# A nanobody against a single-stranded DNA-binding protein

Target, a single-stranded DNA-binding protein from Bacillota: MNDIKLLGRLAQDPQMSQSAKGRAYVWFTVAVSRRNDKDNADFIRCVAFDGQAEAISRYCAKGRQVLVEGRLQVSQSKDAKTGENRYHHTVVASSTHFLHDPSK

Starting nanobody (VHH): EVKLVESGGGLVQPGGSLRLSCAASGFTFPYYIMGWYRQTPGKQRDLVADIDFLDEPDYGDSVKGRFTISRDNTKNTVYLQMNSLKPEDTAVYYCAREPNPFDGGRYYWGQGTQVTVSS

Predicted complex (target, then binder):
Amino acid sequence: MNDIKLLGRLAQDPQMSQSAKGRAYVWFTVAVSRRNDKDNADFIRCVAFDGQAEAISRYCAKGRQVLVEGRLQVSQSKDAKTGENRYHHTVVASSTHFLHDPSK
Amino acid sequence: EVKLVESGGGLVQPGGSLRLSCAASGFTFPYYIMGWYRQTPGKQRDLVADIDFLDEPDYGDSVKGRFTISRDNTKNTVYLQMNSLKPEDTAVYYCAREPNPFDGGRYYWGQGTQVTVSS
């Protein structure tokens, strides 16, 4: 079971892109507040595809509260300068619910 | 600096196989869609295959079922396995990093590797 739920706010305005065959995707970051430290947040990298990417790009802006459901994907790469393994964590969104819009 | 270096091209008989490799550097490899394109003289570069952040491939119609794209993020490398090669597959094959917002929306290309399929 690999299941992630994030309640937080977009850290910046989303910007959609497309693959060569026109499949939409968007990288976005969700700022999730820490329970005992409102001045610090966890910035969690997410990616969404297809109609979800289009909806996020169209209806969300920086500060929009969202509930993201998805899975955690870990990719390993090698740092070009040090040769050390680097781990990249991404939430692959399966659904995104758009909540209160304080900036609209 | 973004750098893409293709290898594995050559001369092969119809029905044969080749495996292309592209070594990538200068960027965070797992975040990009990587692709293989090919070009014959006088024509635009055509998508052969690309592979996204989830290792999900997409193929051009003429190569589907014969070619397989894959990536190894631990080696910053993307591969193209080409089986059942036909003379129509003769082209210069280019590795590409497909655009996204992190880079201002442009392609990056390797130098290309020649694939020739003939008797």
């Amino acid at each position: 079971m690999n299941d992630i739920k994030l309640l937080g706010r977009l850290a910046q305005d989303p910007q959609m892109s497309q693959s060569a065959k026109g499949r939409a995707y968007v990288w976005f970051t969700v700022a999730v507040s820490r329970r005992n430290d409102k001045d610090n947040a966890d910035f969690i990298r997410c990616v969404a595809f297809d109609g979800q990417a289009e909806a996020i790009s169209r209806y969300c802006a920086k500060g929009r509260q969202v509930l993201v459901e998805g899975r955690l994907q870990v990719s390993q790469s090698k740092d070009a300068k040090t040769g050390e393994n680097r781990y990249h964590h991404t939430v692959v969104a399966s659904s995104t619910h758009f909540l209160h819009d304080p900036s609209k | 600096e973004v750098k893409l270096v293709e290898s594995g091209g050559g001369l092969v008989q119809p029905g044969g196989s080749l495996r292309l490799s592209c070594a990538a550097s200068g960027f965070t490899f797992p975040y990009y869609i990587m692709g293989w394109y090919r070009q014959t003289p006088g024509k635009q570069r055509d998508l052969v295959a690309d592979i996204d952040f989830l290792d999900e491939p997409d193929y051009g119609d003429s190569v589907k079922g014969r070619f397989t794209i894959s990536r190894d993020n631990t080696k910053n490398t993307v591969y193209l396995q080409m089986n059942s090669l036909k003379p129509e597959d003769t082209a210069v094959y280019y590795c590409a990093r497909e655009p996204n917002p992190f880079d201002g929306g442009r392609y990056y290309w390797g130098q290309g590797t020649q694939v020739t399929v003939s008797s």

The site lies mostly on the target's strands, which present aromatic Y25, W27 and F49 alongside R23, R45 and H88, and extends to a loop carrying A20 and K21. Numbering is sequential along each chain, without an antibody scheme.

All structures and outcomes here are computed predictions, and none comes from an assay. Each mutant is made from, and compared with, the parent: the best design so far. Substitutions are always in the binder.

## CDR2 and CDR3 at the strands and loop

Q: Binder L54 rests on target F49 and V92, and binder F102 on target W27. Weaker or stronger: the binder with L54E/F102V?

A: Far weaker, by prediction, so the starting design remains the parent. No reliable binding arrangement emerges. A charge beside a hydrophobic patch and the loss of an aromatic ring could both contribute.

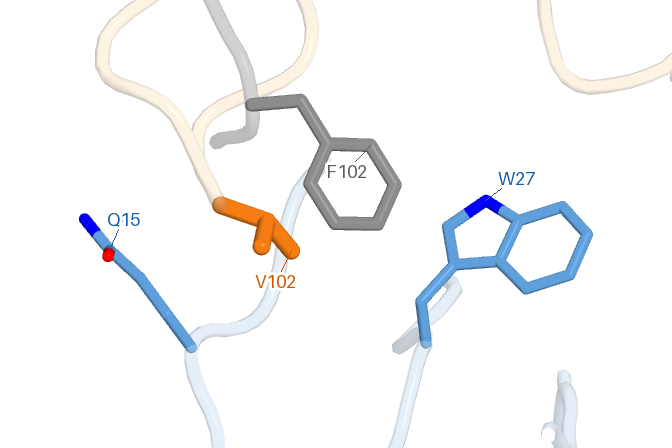
F102V laid onto the parent's pose near target Q15 and W27, with the old side chain gray, the new one orange and target residues blue. Only one of the repeated predictions is pictured each time, with dashes for its possible hydrogen bonds; some don't hold up in repeat predictions, and the text doesn't count them.

Q: Binder F53 lies against target Y25, W27, V47 and F49, and its backbone hydrogen-bonds to Q73. Would F53Y/L54Q/F102L disrupt binding?

A: Yes, predicted binding is severely disrupted, and the mutant cannot be placed with confidence. Two added polar groups may suit this nonpolar surface poorly, though F102L could also matter.

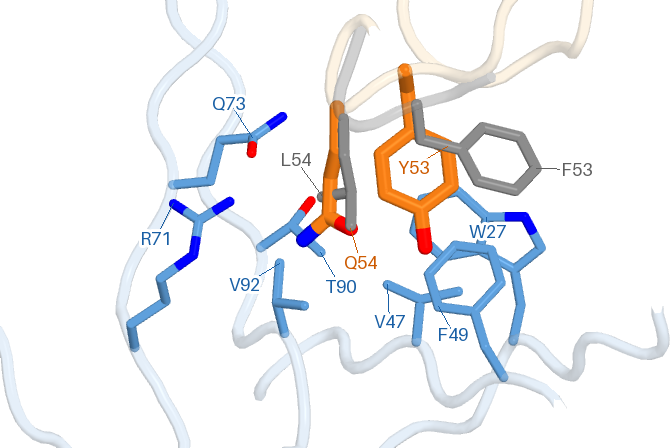
F53Y/L54Q laid onto the parent's pose near target W27, V47, F49 and V92.

Q: Binder P101 sits against target Q15 and S17. Would you expect F53N/L54N/P101E to destabilise the complex?

A: Yes, it is likely greatly destabilised. The new contacts are uncertain, but two small, polar asparagines probably cannot replace the hydrophobic surface of phenylalanine and leucine.

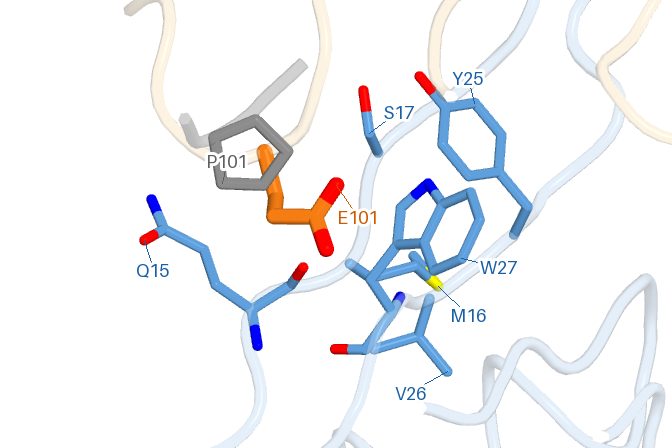
P101E laid onto the parent's pose near target Q15, S17 and Y25.

Q: Binder D58 forms a salt bridge with target K21, while binder Y107 only grazes target A20. Weaker or stronger: the binder with D58S/Y107E?

A: Far weaker in the prediction, with no dependable pose. Serine cannot keep the charge pair, and glutamate might unsettle CDR3, but their effects cannot be separated.

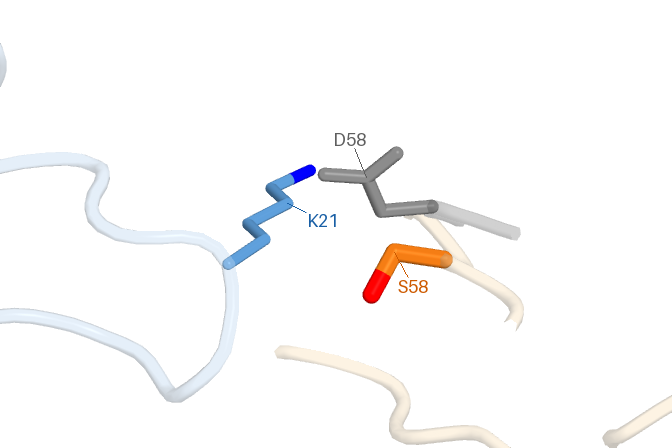
D58S beside target K21.

## The CDRs around the aromatic patch

Q: Binder P30 in CDR1 touches target S75, S77 and H88. Would P30I/P101I, which also replaces the proline at target Q15 and S17, disrupt binding?

A: Yes, predicted binding is weakened. I30 keeps target S75 and H88 but loses S77, and binder Y31 no longer packs against H88. I101 touches target Q15 and makes a backbone hydrogen bond to S17. A poorer CDR1 fit is one possible cause.

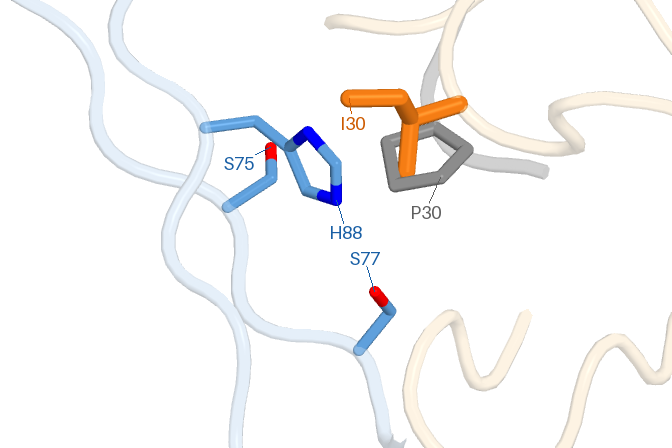
P30I beside target S75, S77 and H88.

Q: Binder Y31 lies against target W27, R45 and H88, hydrogen-bonding to the latter two. Would you expect Y31N/F53M, which also removes the F53 ring from the aromatic patch, to destabilise the complex?

A: Yes, a large loss of stability is predicted, leaving the pose unresolved. Removing both rings beside target W27 may sacrifice too much packing, although this does not show what either substitution does alone.

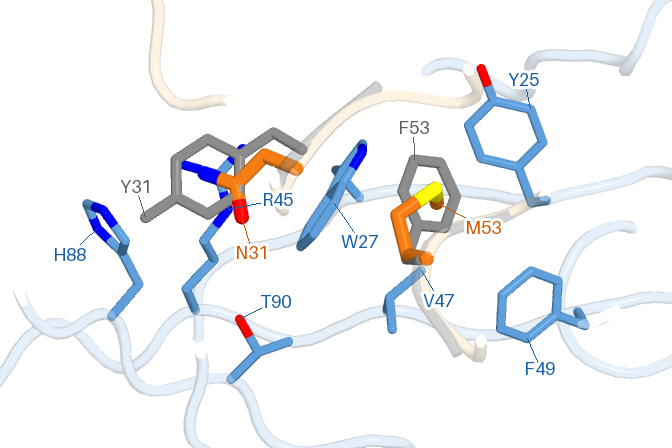
Y31N/F53M among target Y25, W27, R45, F49 and H88.

Q: Binder N100 lightly brushes target S17 and Y25, while binder F53 and L54 share target F49. Weaker or stronger: the binder with F53Y/L54K/N100V?

A: Far weaker, as modelled, and no trustworthy contacts can be read. Lysine puts a charge where leucine meets nonpolar side chains, a plausible penalty, though the other substitutions may share the blame.

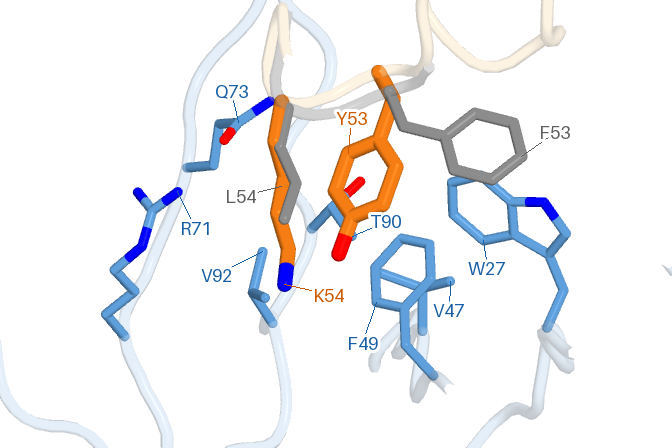
F53Y/L54K laid onto the parent's pose near target W27, F49, R71 and V92.

Q: The backbone of binder P99 hydrogen-bonds to target S17 and Y25. Would L54I/P99L/P101L, which also reshapes the side chain on target F49 and V92, disrupt binding?

A: Yes, computed binding drops sharply, with no clear placement on the target. Hydrophobicity alone seems insufficient: isoleucine branches differently from leucine, and replacing the prolines may loosen CDR3.

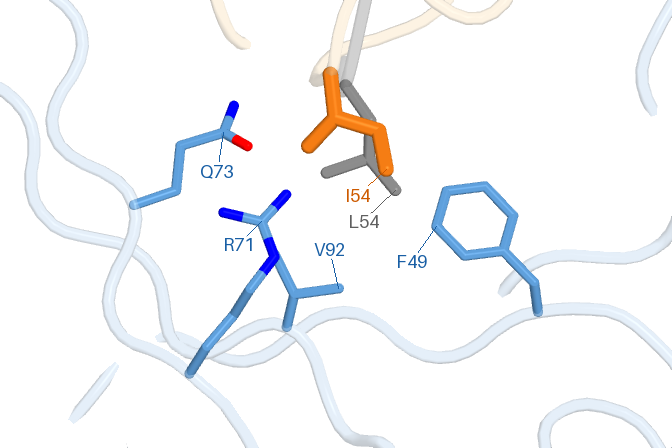
L54I laid onto the parent's pose near target F49, R71, Q73 and V92.

Q: Y31F removes just the hydroxyl from the binder tyrosine that hydrogen-bonds to target R45 and H88. Would you expect it to destabilise the complex?

A: No, the complex is likely stabilised, and this mutant becomes the parent. F31 still lies against target W27, R45 and H88. Its hydrogen bonds disappear, as does a backbone bond between binder T74 and target Q76. Ring packing appears to matter more than the hydroxyl, which may be costly to withdraw from water.

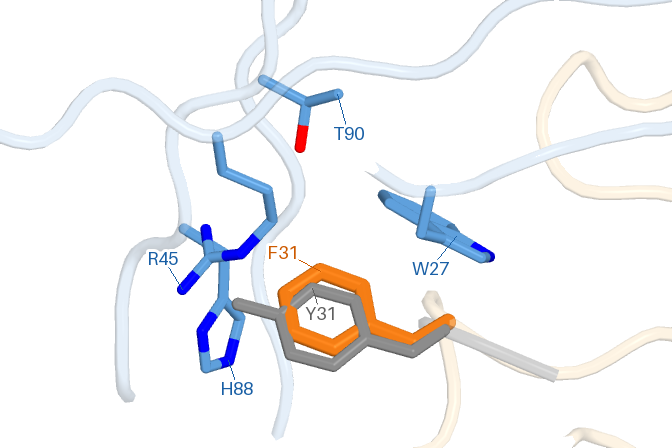
Y31F beside target W27, R45, H88 and T90.

Q: In the new parent, binder P99 keeps its backbone hydrogen bond to target Y25. Weaker or stronger: the binder with P99F?

A: Far weaker, the prediction says, and no convincing complex forms. Proline may hold CDR3 in a shape that bulky phenylalanine, with its freer backbone, cannot maintain.

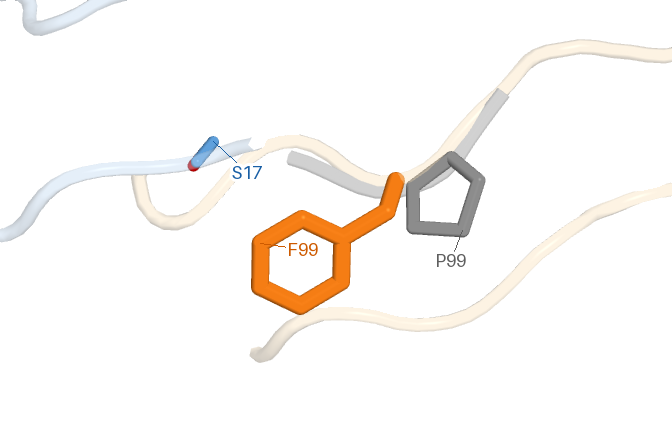
P99F beside target S17.

Q: Binder T28 in CDR1 leans on target H88. Would T28R disrupt binding?

A: Yes, binding is expected to suffer greatly. The pose is uncertain, but a long, positive arginine may crowd this spot or be repelled by target R45.

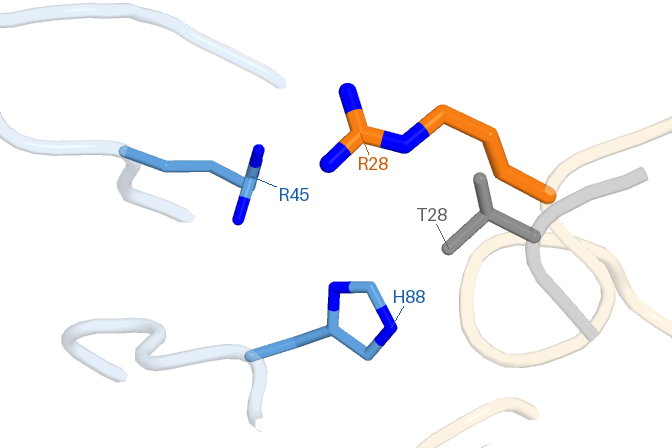
T28R beside target R45 and H88.

Q: Binder P30 now touches target S75 and S77, and binder L54 still covers target F49 and V92. Would you expect P30T/L54W to destabilise the complex?

A: Yes, it is likely much less stable, and its geometry is in doubt. Tryptophan may be too large for leucine's place, while threonine may relax the CDR1 backbone.

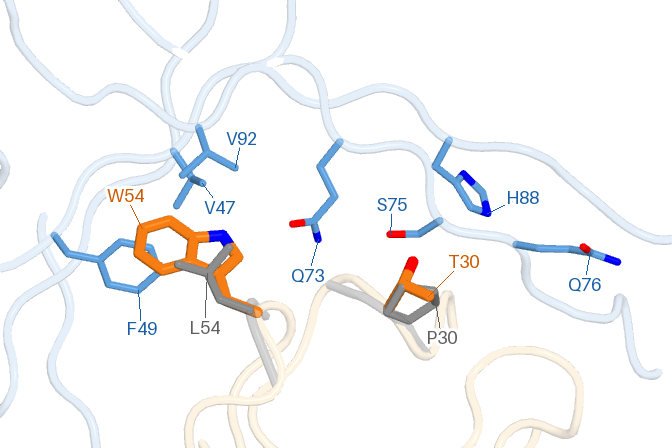
P30T/L54W laid onto the parent's pose near target F49, S75, H88 and V92.

Q: Binder I33 nestles against target S19 and Y25, the tyrosine that binder P99 also contacts. Weaker or stronger: the binder with I33A/P99K?

A: Far weaker by computation, without a credible pose. Alanine may leave a gap, but losing the proline could be enough, as P99F suggests.

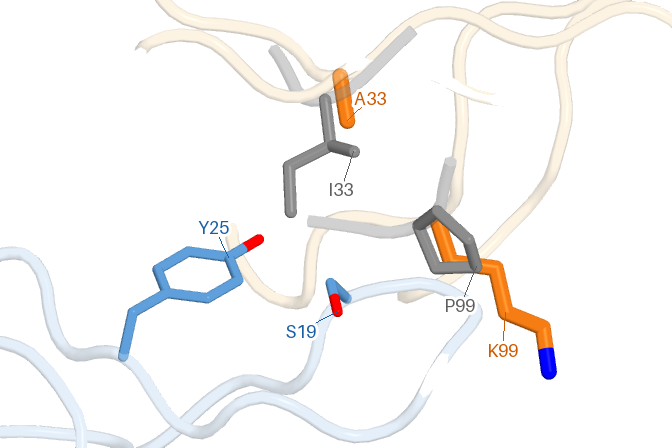
I33A/P99K beside target S19 and Y25.

Q: Binder F31 and F53 both meet target W27, and binder P101 rests on target Q15 and S17. Would F31Y/F53M/P101H disrupt binding?

A: No, it enhances predicted binding, and all three substitutions pass into the new parent. Y31 regains a hydrogen bond to target R45. M53 loses target V47 but keeps Y25, W27, F49 and the backbone bond to Q73. H101 touches target Q15 and makes a backbone hydrogen bond to S17. Binder P30 also recovers target H88, and binder T74 its backbone bond to target Q76.

Flexible, nonpolar methionine plausibly moulds to the aromatic patch, but no substitution can be credited alone. Its presence here suggests that Y31N, or the pairing, is the problem in Y31N/F53M.

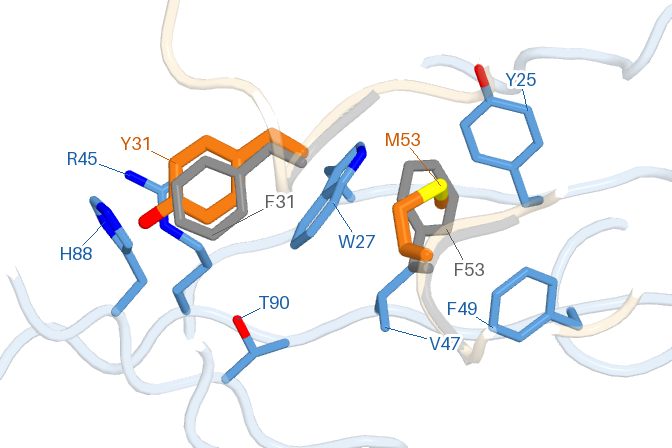
F31Y/F53M among target Y25, W27, R45, V47, F49 and H88.

## CDR2 and the target's S19–R23 stretch

Q: Binder D50 scarcely reaches target S19 and A20, while binder Y31 hydrogen-bonds to target R45. Would you expect Y31F/D50E to destabilise the complex?

A: No, the complex is likely stabilised, and both substitutions are carried forward. F31 keeps its packing without the hydrogen bond. E50 hydrogen-bonds to target S19 and to the backbone of A20 and K21, also packing against those two. Binder E56 gains a salt bridge to target R23, while three binder–target links lapse: P30–H88 packing, the D58–K21 salt bridge and the T74–Q76 backbone bond.

Glutamate's extra methylene probably brings the target loop within reach. Since Y31F helps alone in an earlier parent, the share due to D50E is uncertain.

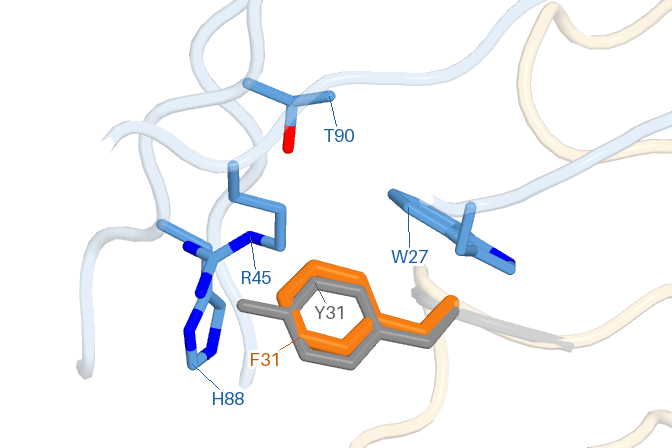
Y31F beside target W27, R45, H88 and T90.

Q: Binder D52 forms a salt bridge with target R23. Weaker or stronger: the binder with D52E?

A: Far weaker, as predicted, so the parent stands. E52 keeps the salt bridge and even adds contact with target F49, so the contacts do not explain the loss. The longer side chain might push its charge too near the hydrophobic patch.

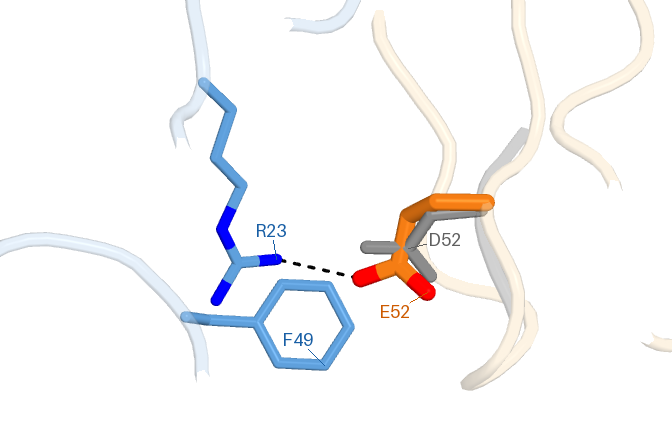
D52E beside target R23 and F49.

## The whole interface

The best design overall carries Y31F/D50E/F53M/P101H: EVKLVESGGGLVQPGGSLRLSCAASGFTFPFYIMGWYRQTPGKQRDLVAEIDMLDEPDYGDSVKGRFTISRDNTKNTVYLQMNSLKPEDTAVYYCAREPNHFDGGRYYWGQGTQVTVSS

It is predicted to bind far better than the starting design, with moderate confidence in the modelled interface.

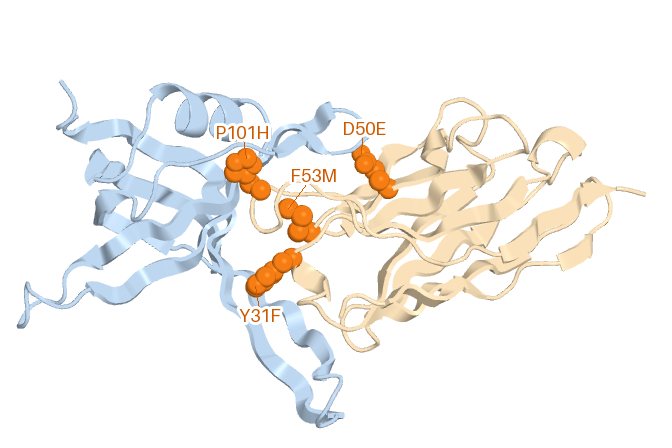
The final complex, with the target pale blue, the binder pale orange and side chains that differ from the start as orange spheres.

The predictions favor a binder that covers the target's aromatic patch with well-fitted nonpolar side chains. That means a ring at binder position 31, preferably phenylalanine, against target W27, R45 and H88; methionine or phenylalanine at 53; and leucine at 54 against target F49 and V92. Binder P30, I33 and F102 add packing, although these, like L54, are only ever changed in combination.

Around that core, the favored design directs acidic side chains toward the target's S19–R23 stretch: binder E50 reaches the loop backbone, while binder D52 and E56 pair with target R23. In CDR3, it keeps P99, whose backbone bonds to target Y25, and places H101 where it can hydrogen-bond to target Q15 and S17.

The clearest substitutions to avoid are T28R, P99F and D52E, each predicted to be very damaging alone. Combinations that put a polar, charged, β-branched or oversized residue at binder position 54 also fare poorly. Reach appears to matter as well as charge: lengthening aspartate to glutamate accompanies a predicted gain at position 50 but a large loss at 52.